Editing a nanobody against a transglutaminase-like protein

The target, a transglutaminase-like domain-containing protein from Pseudomonadota: MKRLLCFLAALLPTLAGADTVEVCYNYGCNVAAEVTFSATQLAPVEAQLRRAGEASSERLILAEVLGRLYRLAGTQTPIWRDKGGNSEDDEVEGRMDCIDHSTTTTHFLELLQARGWLRFHRVLPRQMRRRGLIFEHWTAIVESRDDGERFAVDSWFFDHGDPAAIIPLADWQDGHDPDIRHRVAEAIQEQMERQVTQ

The starting nanobody: EVQLQASGGGFVQPGGSLRLSCAASGATVDDATAGWFRQAPGKEREFVSAISLGPGGYHYYADSVKGRFTISRDNSKNTVYLQMNSLRAEDTATYYCAWGVGSASGRGYDYWGQGTQVTVSS

The site is mostly helical. It includes the target's Gln41, a stretch running through Arg68, Arg71, Leu72, Thr75 and Gln76, the nearby Trp80 and Arg81, and a loop carrying Asp162 and Pro163. Every structure and outcome here comes from computational prediction, and no binding has been measured. Residues are numbered sequentially along each chain, without an antibody numbering scheme.

At the start, the nanobody's Asp31 in CDR1 rests against the target's Gln41, and Tyr58 in CDR2 lies on Thr75 and Gln76. From the framework, Tyr60 meets the target's Trp80, and Lys66 sits near the like-charged Arg81. In CDR3, Val101 packs against the target's Arg68, Arg71 and Leu72 and makes a backbone hydrogen bond to Arg71, which Ser103 also touches. The nanobody's Arg107 forms a salt bridge with the target's Asp162 and leans on Pro163. Each round edits the nanobody and compares the result with the parent sequence, the best design up to that point.

Round 1. With threonine 33 to isoleucine, in CDR1, the nanobody is predicted to bind more tightly. The threonine only grazes the target's Thr75, whereas the isoleucine packs against both Thr75 and Trp80. Isoleucine keeps the branched shape but trades a hydroxyl for more hydrocarbon, which probably suits a threonine methyl group and an indole ring. The target's Trp80 also gains packing from the nanobody's Ala50 and a hydrogen bond from the Gly102 backbone. In exchange, Val101 loses the target's Arg68 and Ser103 loses Arg71. Ile33 is carried forward.

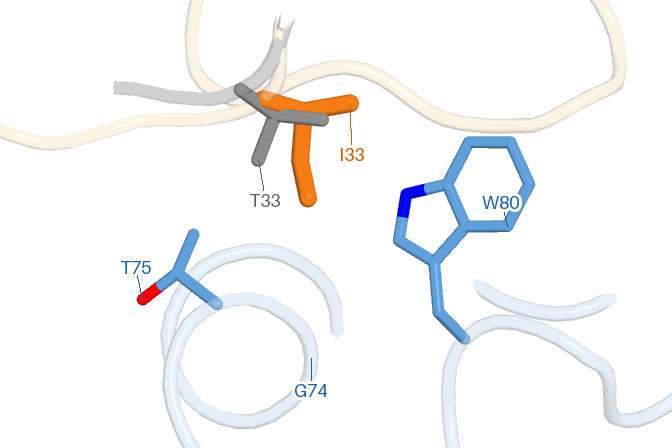
Threonine 33 to isoleucine beside the target's Gly74, Thr75 and Trp80, with the old side chain in gray, the new one in orange and target residues in blue. Throughout, dashed lines are the polar contacts of just the one model drawn; the description keeps to bonds found in a majority of the models.

Round 2. Glycine 106 to histidine, in CDR3, comes out far behind in the prediction. The glycine has no steady contact with the target, and the variant cannot be placed with confidence, so contacts do not explain the loss. The loop may need a backbone shape that glycine allows, or may lack room for a ring. The parent sequence stays.

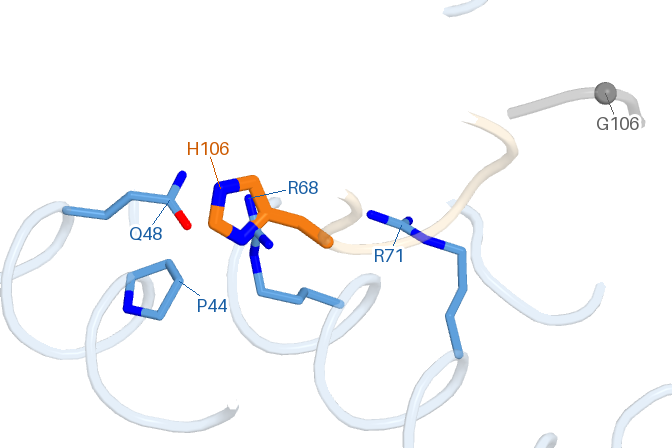
Glycine 106 to histidine, with the target's Pro44, Gln48, Arg68 and Arg71.

Round 3. For tyrosine 58 to serine, in CDR2, the predicted effect is strongly negative. In the parent sequence the tyrosine lies along the target's Gln76, Thr77 and Pro78, and with serine no reliable pose emerges. Serine is too short to cover that surface, so the likely cost in this setting is packing that nothing replaces. Tyr58 remains.

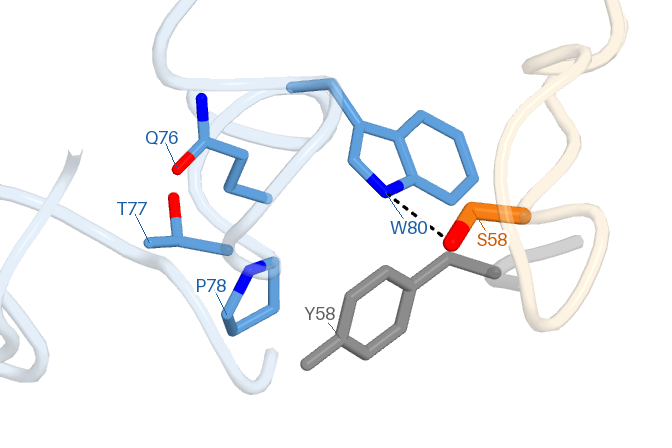
Tyrosine 58 to serine near the target's Gln76, Thr77, Pro78 and Trp80.

Round 4. Glycine 56 to serine in CDR2, together with tyrosine 109 to valine in CDR3, is predicted to bind much more weakly. The glycine had only brushed the target's Thr75, and the tyrosine its Trp80. Such light contacts hardly account for the loss of a convincing pose. Either residue might help shape its loop, but the two edits cannot be judged separately, and both are dropped.

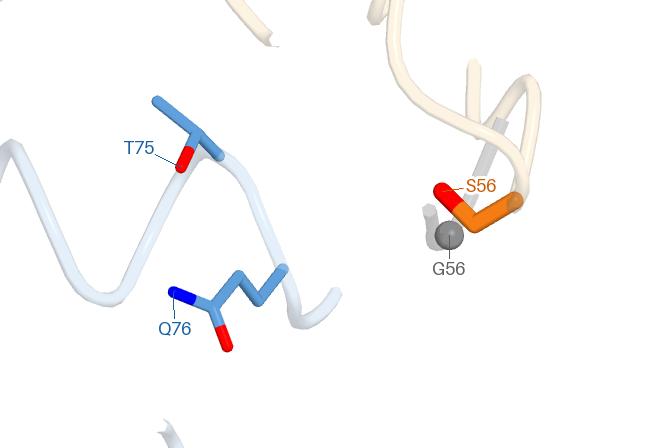
Glycine 56 to serine, shown with the target's Thr75 and Gln76.

Round 5. Arginine 107 to glycine, in CDR3, falls well behind in the prediction. In the parent sequence this arginine packs against the target's Pro163 but also sits close to the positive Arg71. Glycine removes that possible repulsion, yet the placement of the nanobody becomes uncertain. A plausible reading is that the packing of a long side chain is worth more than relief from the charge, and glycine may also loosen the loop. The edit is discarded.

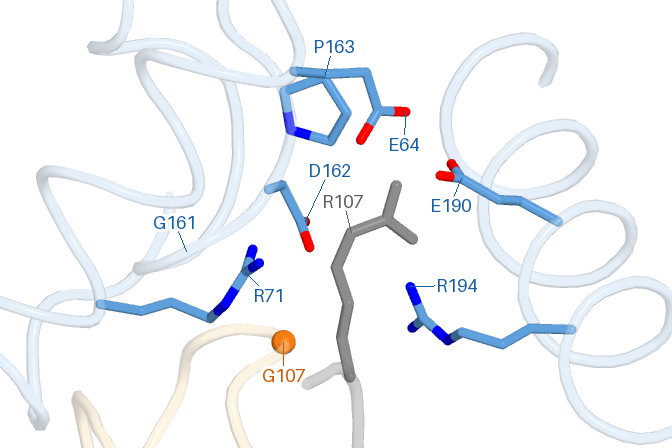
Arginine 107 to glycine among the target's Glu64, Arg71, Asp162 and Pro163.

Round 6. Isoleucine 33 to arginine has a large negative predicted effect. The isoleucine's contacts with the target's Thr75 and Trp80 give way to a complex with no dependable arrangement. Arginine is long, flexible and charged, and probably fits badly where a compact nonpolar group sat. This agrees with the gain from threonine to isoleucine, and Ile33 stays.

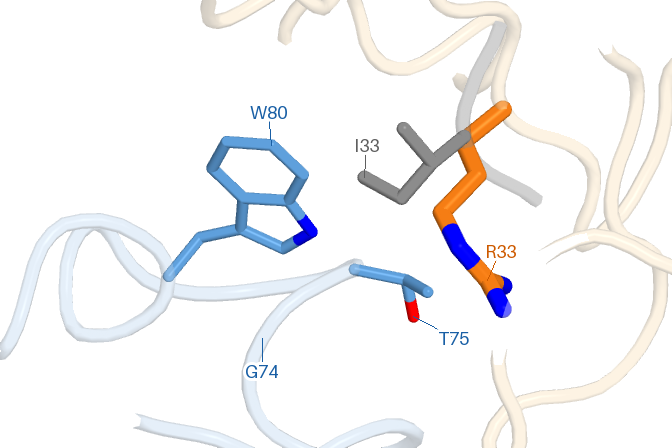
Isoleucine 33 to arginine, with the target's Gly74, Thr75 and Trp80.

Round 7. Alanine 104 to leucine and serine 105 to leucine, both in CDR3, give a design predicted to bind far more weakly. Before the edits, the alanine packs against the target's Trp80 and the serine just reaches Asp162. Afterwards there is no trustworthy pose to inspect. Adjacent leucines may crowd the loop, or one may bring hydrocarbon too near the aspartate's charge, though neither is tested alone. The parent sequence is unchanged.

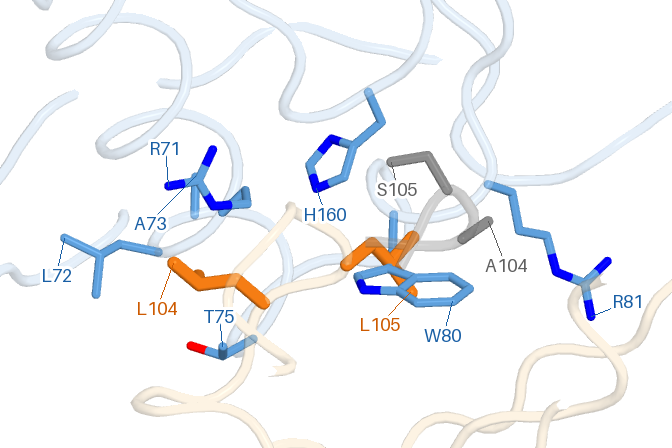
Alanine 104 to leucine and serine 105 to leucine, with target residues including Arg71, Trp80 and His160.

Round 8. Pairing glycine 108 to isoleucine with tyrosine 109 to serine puts the design far behind in the prediction. These CDR3 residues make only glancing contact, the glycine with the target's Arg71 and the tyrosine with Trp80, and the variant finds no settled position. The contacts say little about why. A branched side chain in place of glycine restricts the backbone, while losing a ring could remove support within the loop. Neither edit is kept.

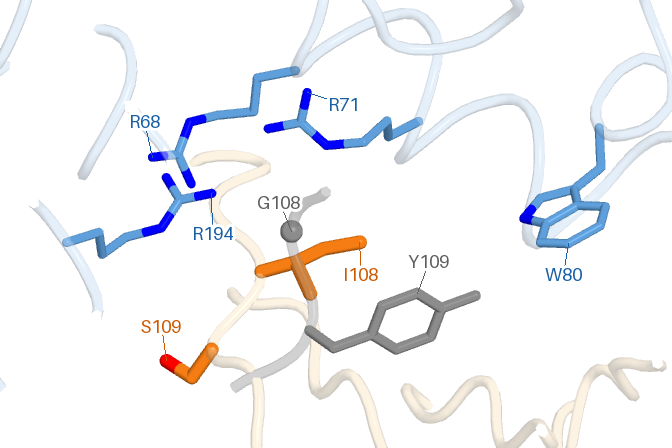
Glycine 108 to isoleucine and tyrosine 109 to serine near the target's Arg68, Arg71, Trp80 and Arg194.

Round 9. The predicted effect of tyrosine 58 to leucine with arginine 107 to aspartate is strongly negative. The edits replace the ring lying on the target's Gln76, Thr77 and Pro78 and the long chain resting on Pro163, and the resulting pose is unreliable. Aspartate might seem a good partner for the target's Arg71, but it is short, and the acidic Glu64 and Asp162 are also in this region. Either edit could be responsible, and both are set aside.

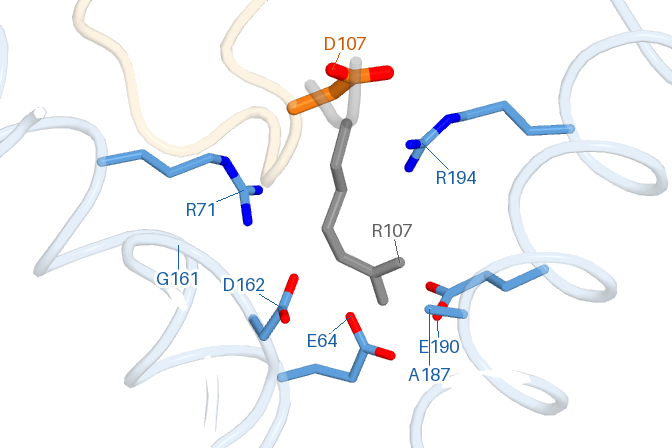
Arginine 107 to aspartate, with the target's Glu64, Arg71, Asp162 and Arg194.

Round 10. With tyrosine 58 to tryptophan and glycine 108 to tryptophan, the nanobody is predicted to bind much more weakly. The tyrosine had packed along the target's Gln76 to Pro78 and the glycine had skimmed Arg71, but the variant yields no credible pose. Position 58 is still aromatic, so keeping a ring there does not protect this pair. One or both indoles may be too bulky. The parent sequence stands.

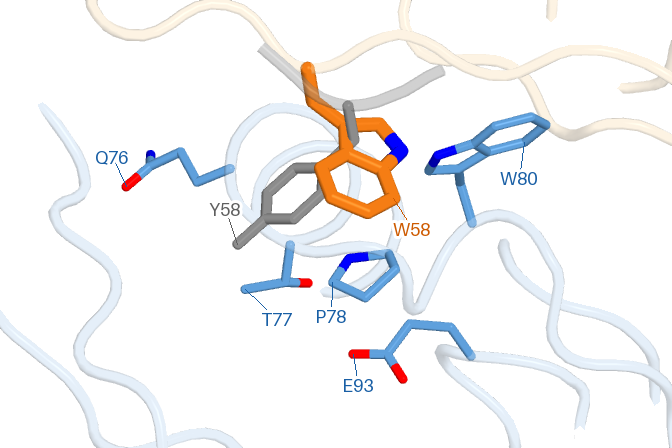
Tyrosine 58 to tryptophan beside the target's Gln76, Thr77, Pro78 and Trp80.

Round 11. Glycine 54 to leucine and tyrosine 58 to asparagine, both in CDR2, come out behind in the prediction. The leucine adds little, grazing the target's Gln41 as well as the Thr75 that glycine already brushed. Asn58 gives up the tyrosine's packing and hydrogen bonds to the backbone of the target's Gly74, Thr75 and Thr77. It also packs on Thr75 and pairs with it backbone to backbone. The nanobody shifts: Tyr60 gains a hydrogen bond to the target's Gly74 backbone, Val101 regains Arg68 and Ser103 regains Arg71. However, the nanobody's Ile33, Phe47 and Ala50 all come away from the target's Trp80. The gains apparently fall short of the losses in this variant, and it is not carried forward.

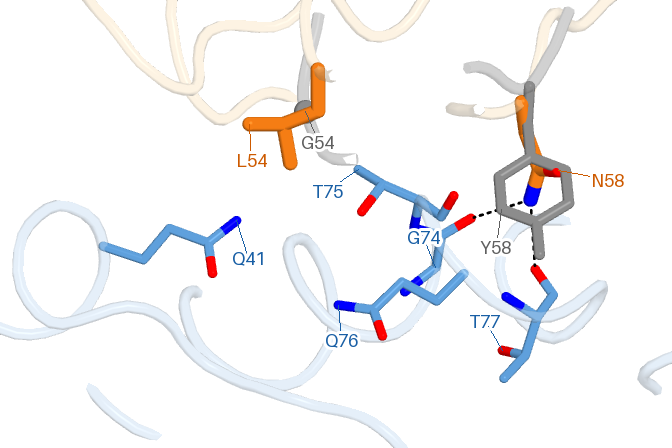
Tyrosine 58 to asparagine and glycine 54 to leucine, with the target's Gln41 and Gly74 to Thr77.

Round 12. Serine 52 to glycine and tyrosine 58 to serine, both in CDR2, come out ahead in the prediction. Position 52 only skims the target's Thr75 before and after, while Ser58 trades the tyrosine's packing for a hydrogen bond between its own backbone and that of Thr75. The pose moves, bringing the nanobody's Asp31 against the target's Thr40 and Gln41 and its Asp63 into a salt bridge with Arg81. Ile33, Phe47 and Ala50 leave the target's Trp80, as in round 11, so that loss need not be decisive. Ser58 alone fared very poorly on this same parent sequence in round 3, which makes Gly52 the difference. It may give CDR2 the room or flexibility to settle in the new position. Both edits are carried forward.

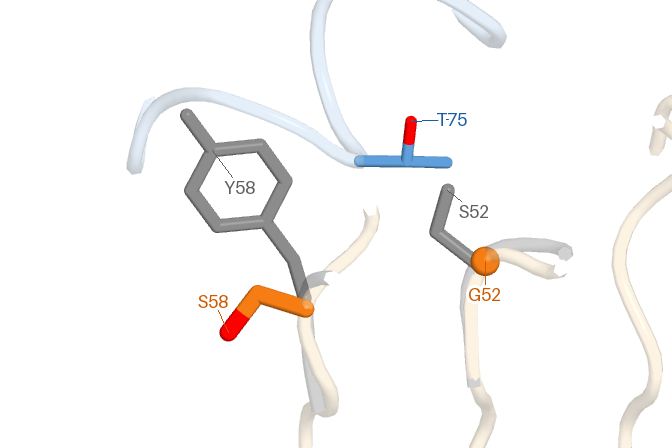
Tyrosine 58 to serine and serine 52 to glycine beside the target's Thr75.

Round 13. Serine 58 to glycine is predicted to bind more tightly. The backbone hydrogen bond with the target's Thr75 persists, as it needs no side chain. The pose shifts again, and the nanobody's Phe47 returns to the target's Trp80. With Gly52 present, position 58 seems to work through its main chain, and removing the side chain may ease the fit. Gly58 joins the parent sequence.

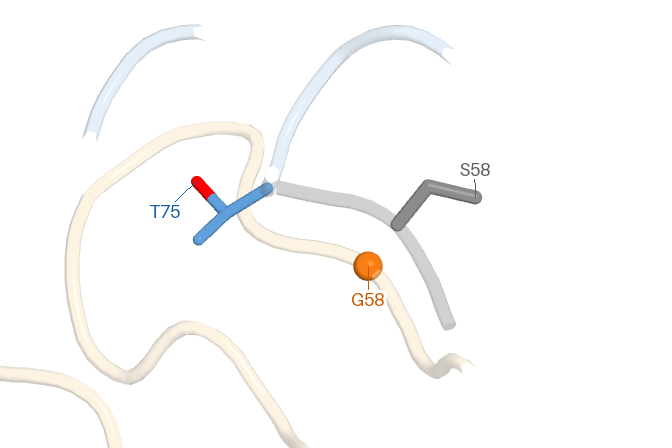
Serine 58 to glycine next to the target's Thr75.

Round 14. Isoleucine 33 to threonine with glycine 54 to tyrosine has a sharply negative predicted effect. The isoleucine had been packing against the target's Thr75 and the glycine just touching Gln41, and the variant has no well-defined pose. Reversing the edit from round 1 plausibly costs nonpolar contact, while a tyrosine may crowd the CDR2 turn. Their shares are unknown, and both are rejected.

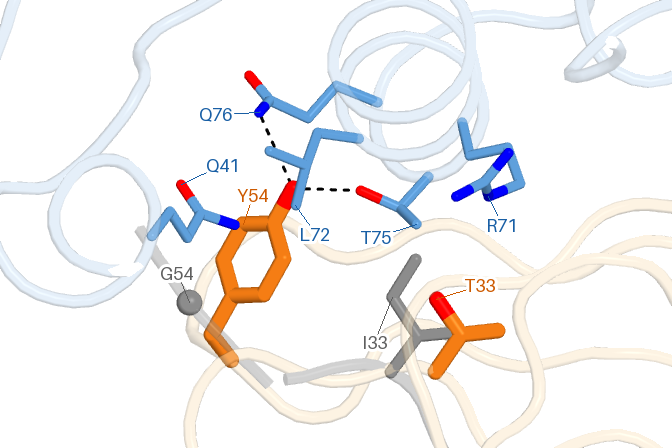
Glycine 54 to tyrosine and isoleucine 33 to threonine, with the target's Gln41, Leu72, Thr75 and Gln76.

Round 15. Glycine 102 to alanine, in CDR3, is predicted to bind far more weakly. The glycine makes only slight contact with the target's Arg71, yet one added methyl group leaves the placement in doubt. That contact alone does not explain the result. The methyl may clash, or may disturb the backbone next to the nanobody's Val101, which hydrogen bonds to Arg71. Gly102 stays.

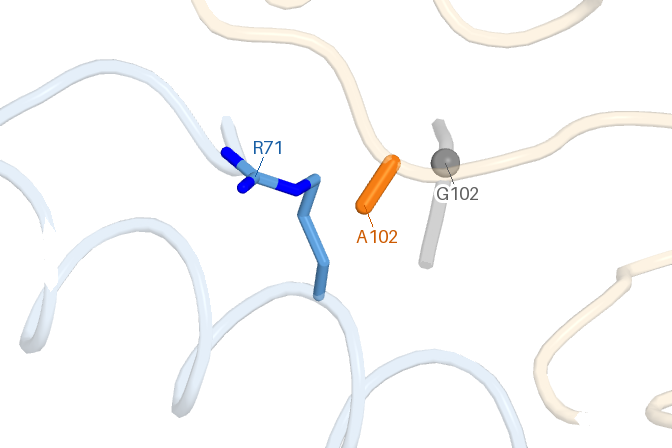
Glycine 102 to alanine beside the target's Arg71.

Round 16. For alanine 104 to proline with arginine 107 to tyrosine, both in CDR3, the predicted effect is positive. The alanine by now only brushes the target's Trp80, whereas the proline packs against it and may also stiffen the loop. In this parent sequence Arg107 has a salt bridge to the target's Asp162 and rests on Pro163. Tyrosine gives up the salt bridge but hydrogen bonds to Glu64 and packs against Glu64, Arg71, Pro163, Val184, Ala187 and Ile188. A neutral ring with a polar tip seems well suited to this mix of charged and nonpolar groups, and it offers the bulk that glycine and aspartate lacked. The nanobody's Trp112 also reaches the target's Gln195. The gain belongs to the pair, and both edits are kept.

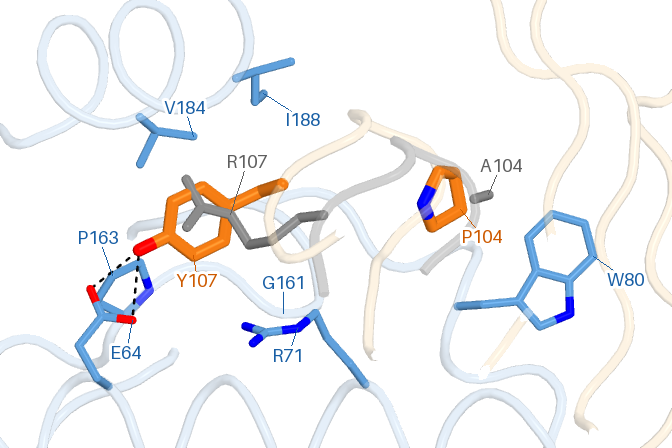
Arginine 107 to tyrosine and alanine 104 to proline, with the target's Glu64, Arg71, Trp80, Pro163, Val184 and Ile188.

Round 17. Valine 101 to methionine, in CDR3, comes out far behind in the prediction. The valine packs against the target's Arg68 and Leu72 and makes a backbone hydrogen bond to Arg71, while the methionine variant cannot be positioned reliably. Both side chains are nonpolar, so shape is the likelier issue: methionine is longer and more flexible than this spot may allow. Val101 is retained.

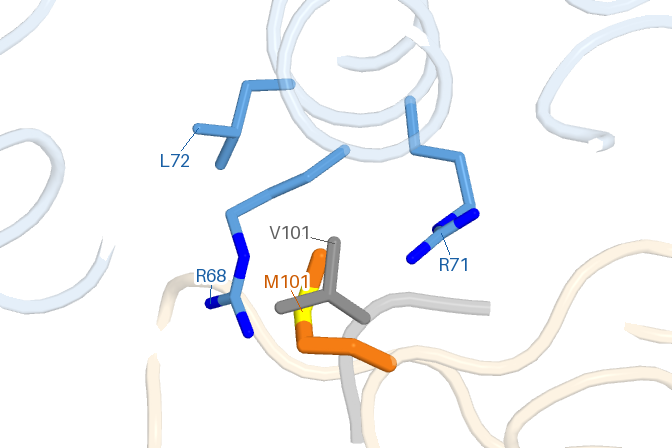
Valine 101 to methionine among the target's Arg68, Arg71 and Leu72.

Round 18. Glycine 58 to tyrosine with tyrosine 109 to aspartate is predicted to bind much more weakly. The glycine had paired with the backbone of the target's Thr75, and Tyr109 had lightly touched Gln191. No convincing pose remains. The restored ring may no longer fit now that CDR2 has moved, but every variant that replaces Tyr109 has also done badly, always alongside another edit. The cause is unresolved, and neither edit is adopted.

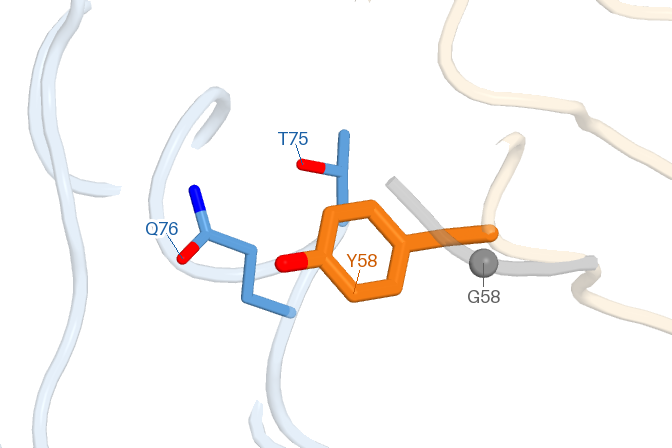
Glycine 58 to tyrosine, with the target's Thr75 and Gln76.

The best design overall is the one from round 16: EVQLQASGGGFVQPGGSLRLSCAASGATVDDAIAGWFRQAPGKEREFVSAIGLGPGGGHYYADSVKGRFTISRDNSKNTVYLQMNSLRAEDTATYYCAWGVGSPSGYGYDYWGQGTQVTVSS

It differs from the start by Ile33, Gly52, Gly58, Pro104 and Tyr107. It comes out far ahead of the starting nanobody in the prediction, and its interface is modelled with confidence.

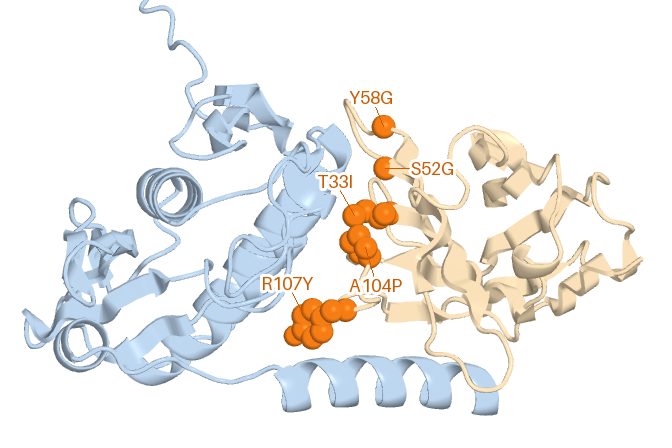
The whole final complex, with the target in pale blue, the nanobody in pale orange and the side chains that differ from the start as orange spheres.

For this target, the predictions favor compact nonpolar side chains against the central helical stretch: isoleucine at nanobody position 33 on the target's Thr75, and valine at 101 on Arg68 and Leu72, with its backbone bonded to Arg71. In CDR2 they favor glycine at 58, pairing with the Thr75 backbone, provided glycine is also present at 52. In CDR3 they favor proline at 104 on the target's Trp80 together with tyrosine at 107, which spans Glu64, Arg71, Pro163 and the nonpolar face of Val184, Ala187 and Ile188.

Other modelled contacts surround these, although no edit tests them. The nanobody's Asp31 hydrogen bonds to the target's Ser38 and Gln41, Tyr60 lies on Thr75 and Trp80, Asp63 pairs with Arg81, and Trp112 rests on Gln195.

The predictions disfavor arginine at 33, methionine at 101, glycine at 107, and replacing Gly102 with alanine or Gly106 with histidine. Larger residues at 54, 56 and 108 and replacements for Tyr109 also fare badly, though only paired edits test them. Many of these positions scarcely touch the target, so a residue with little contact should not be assumed free to change.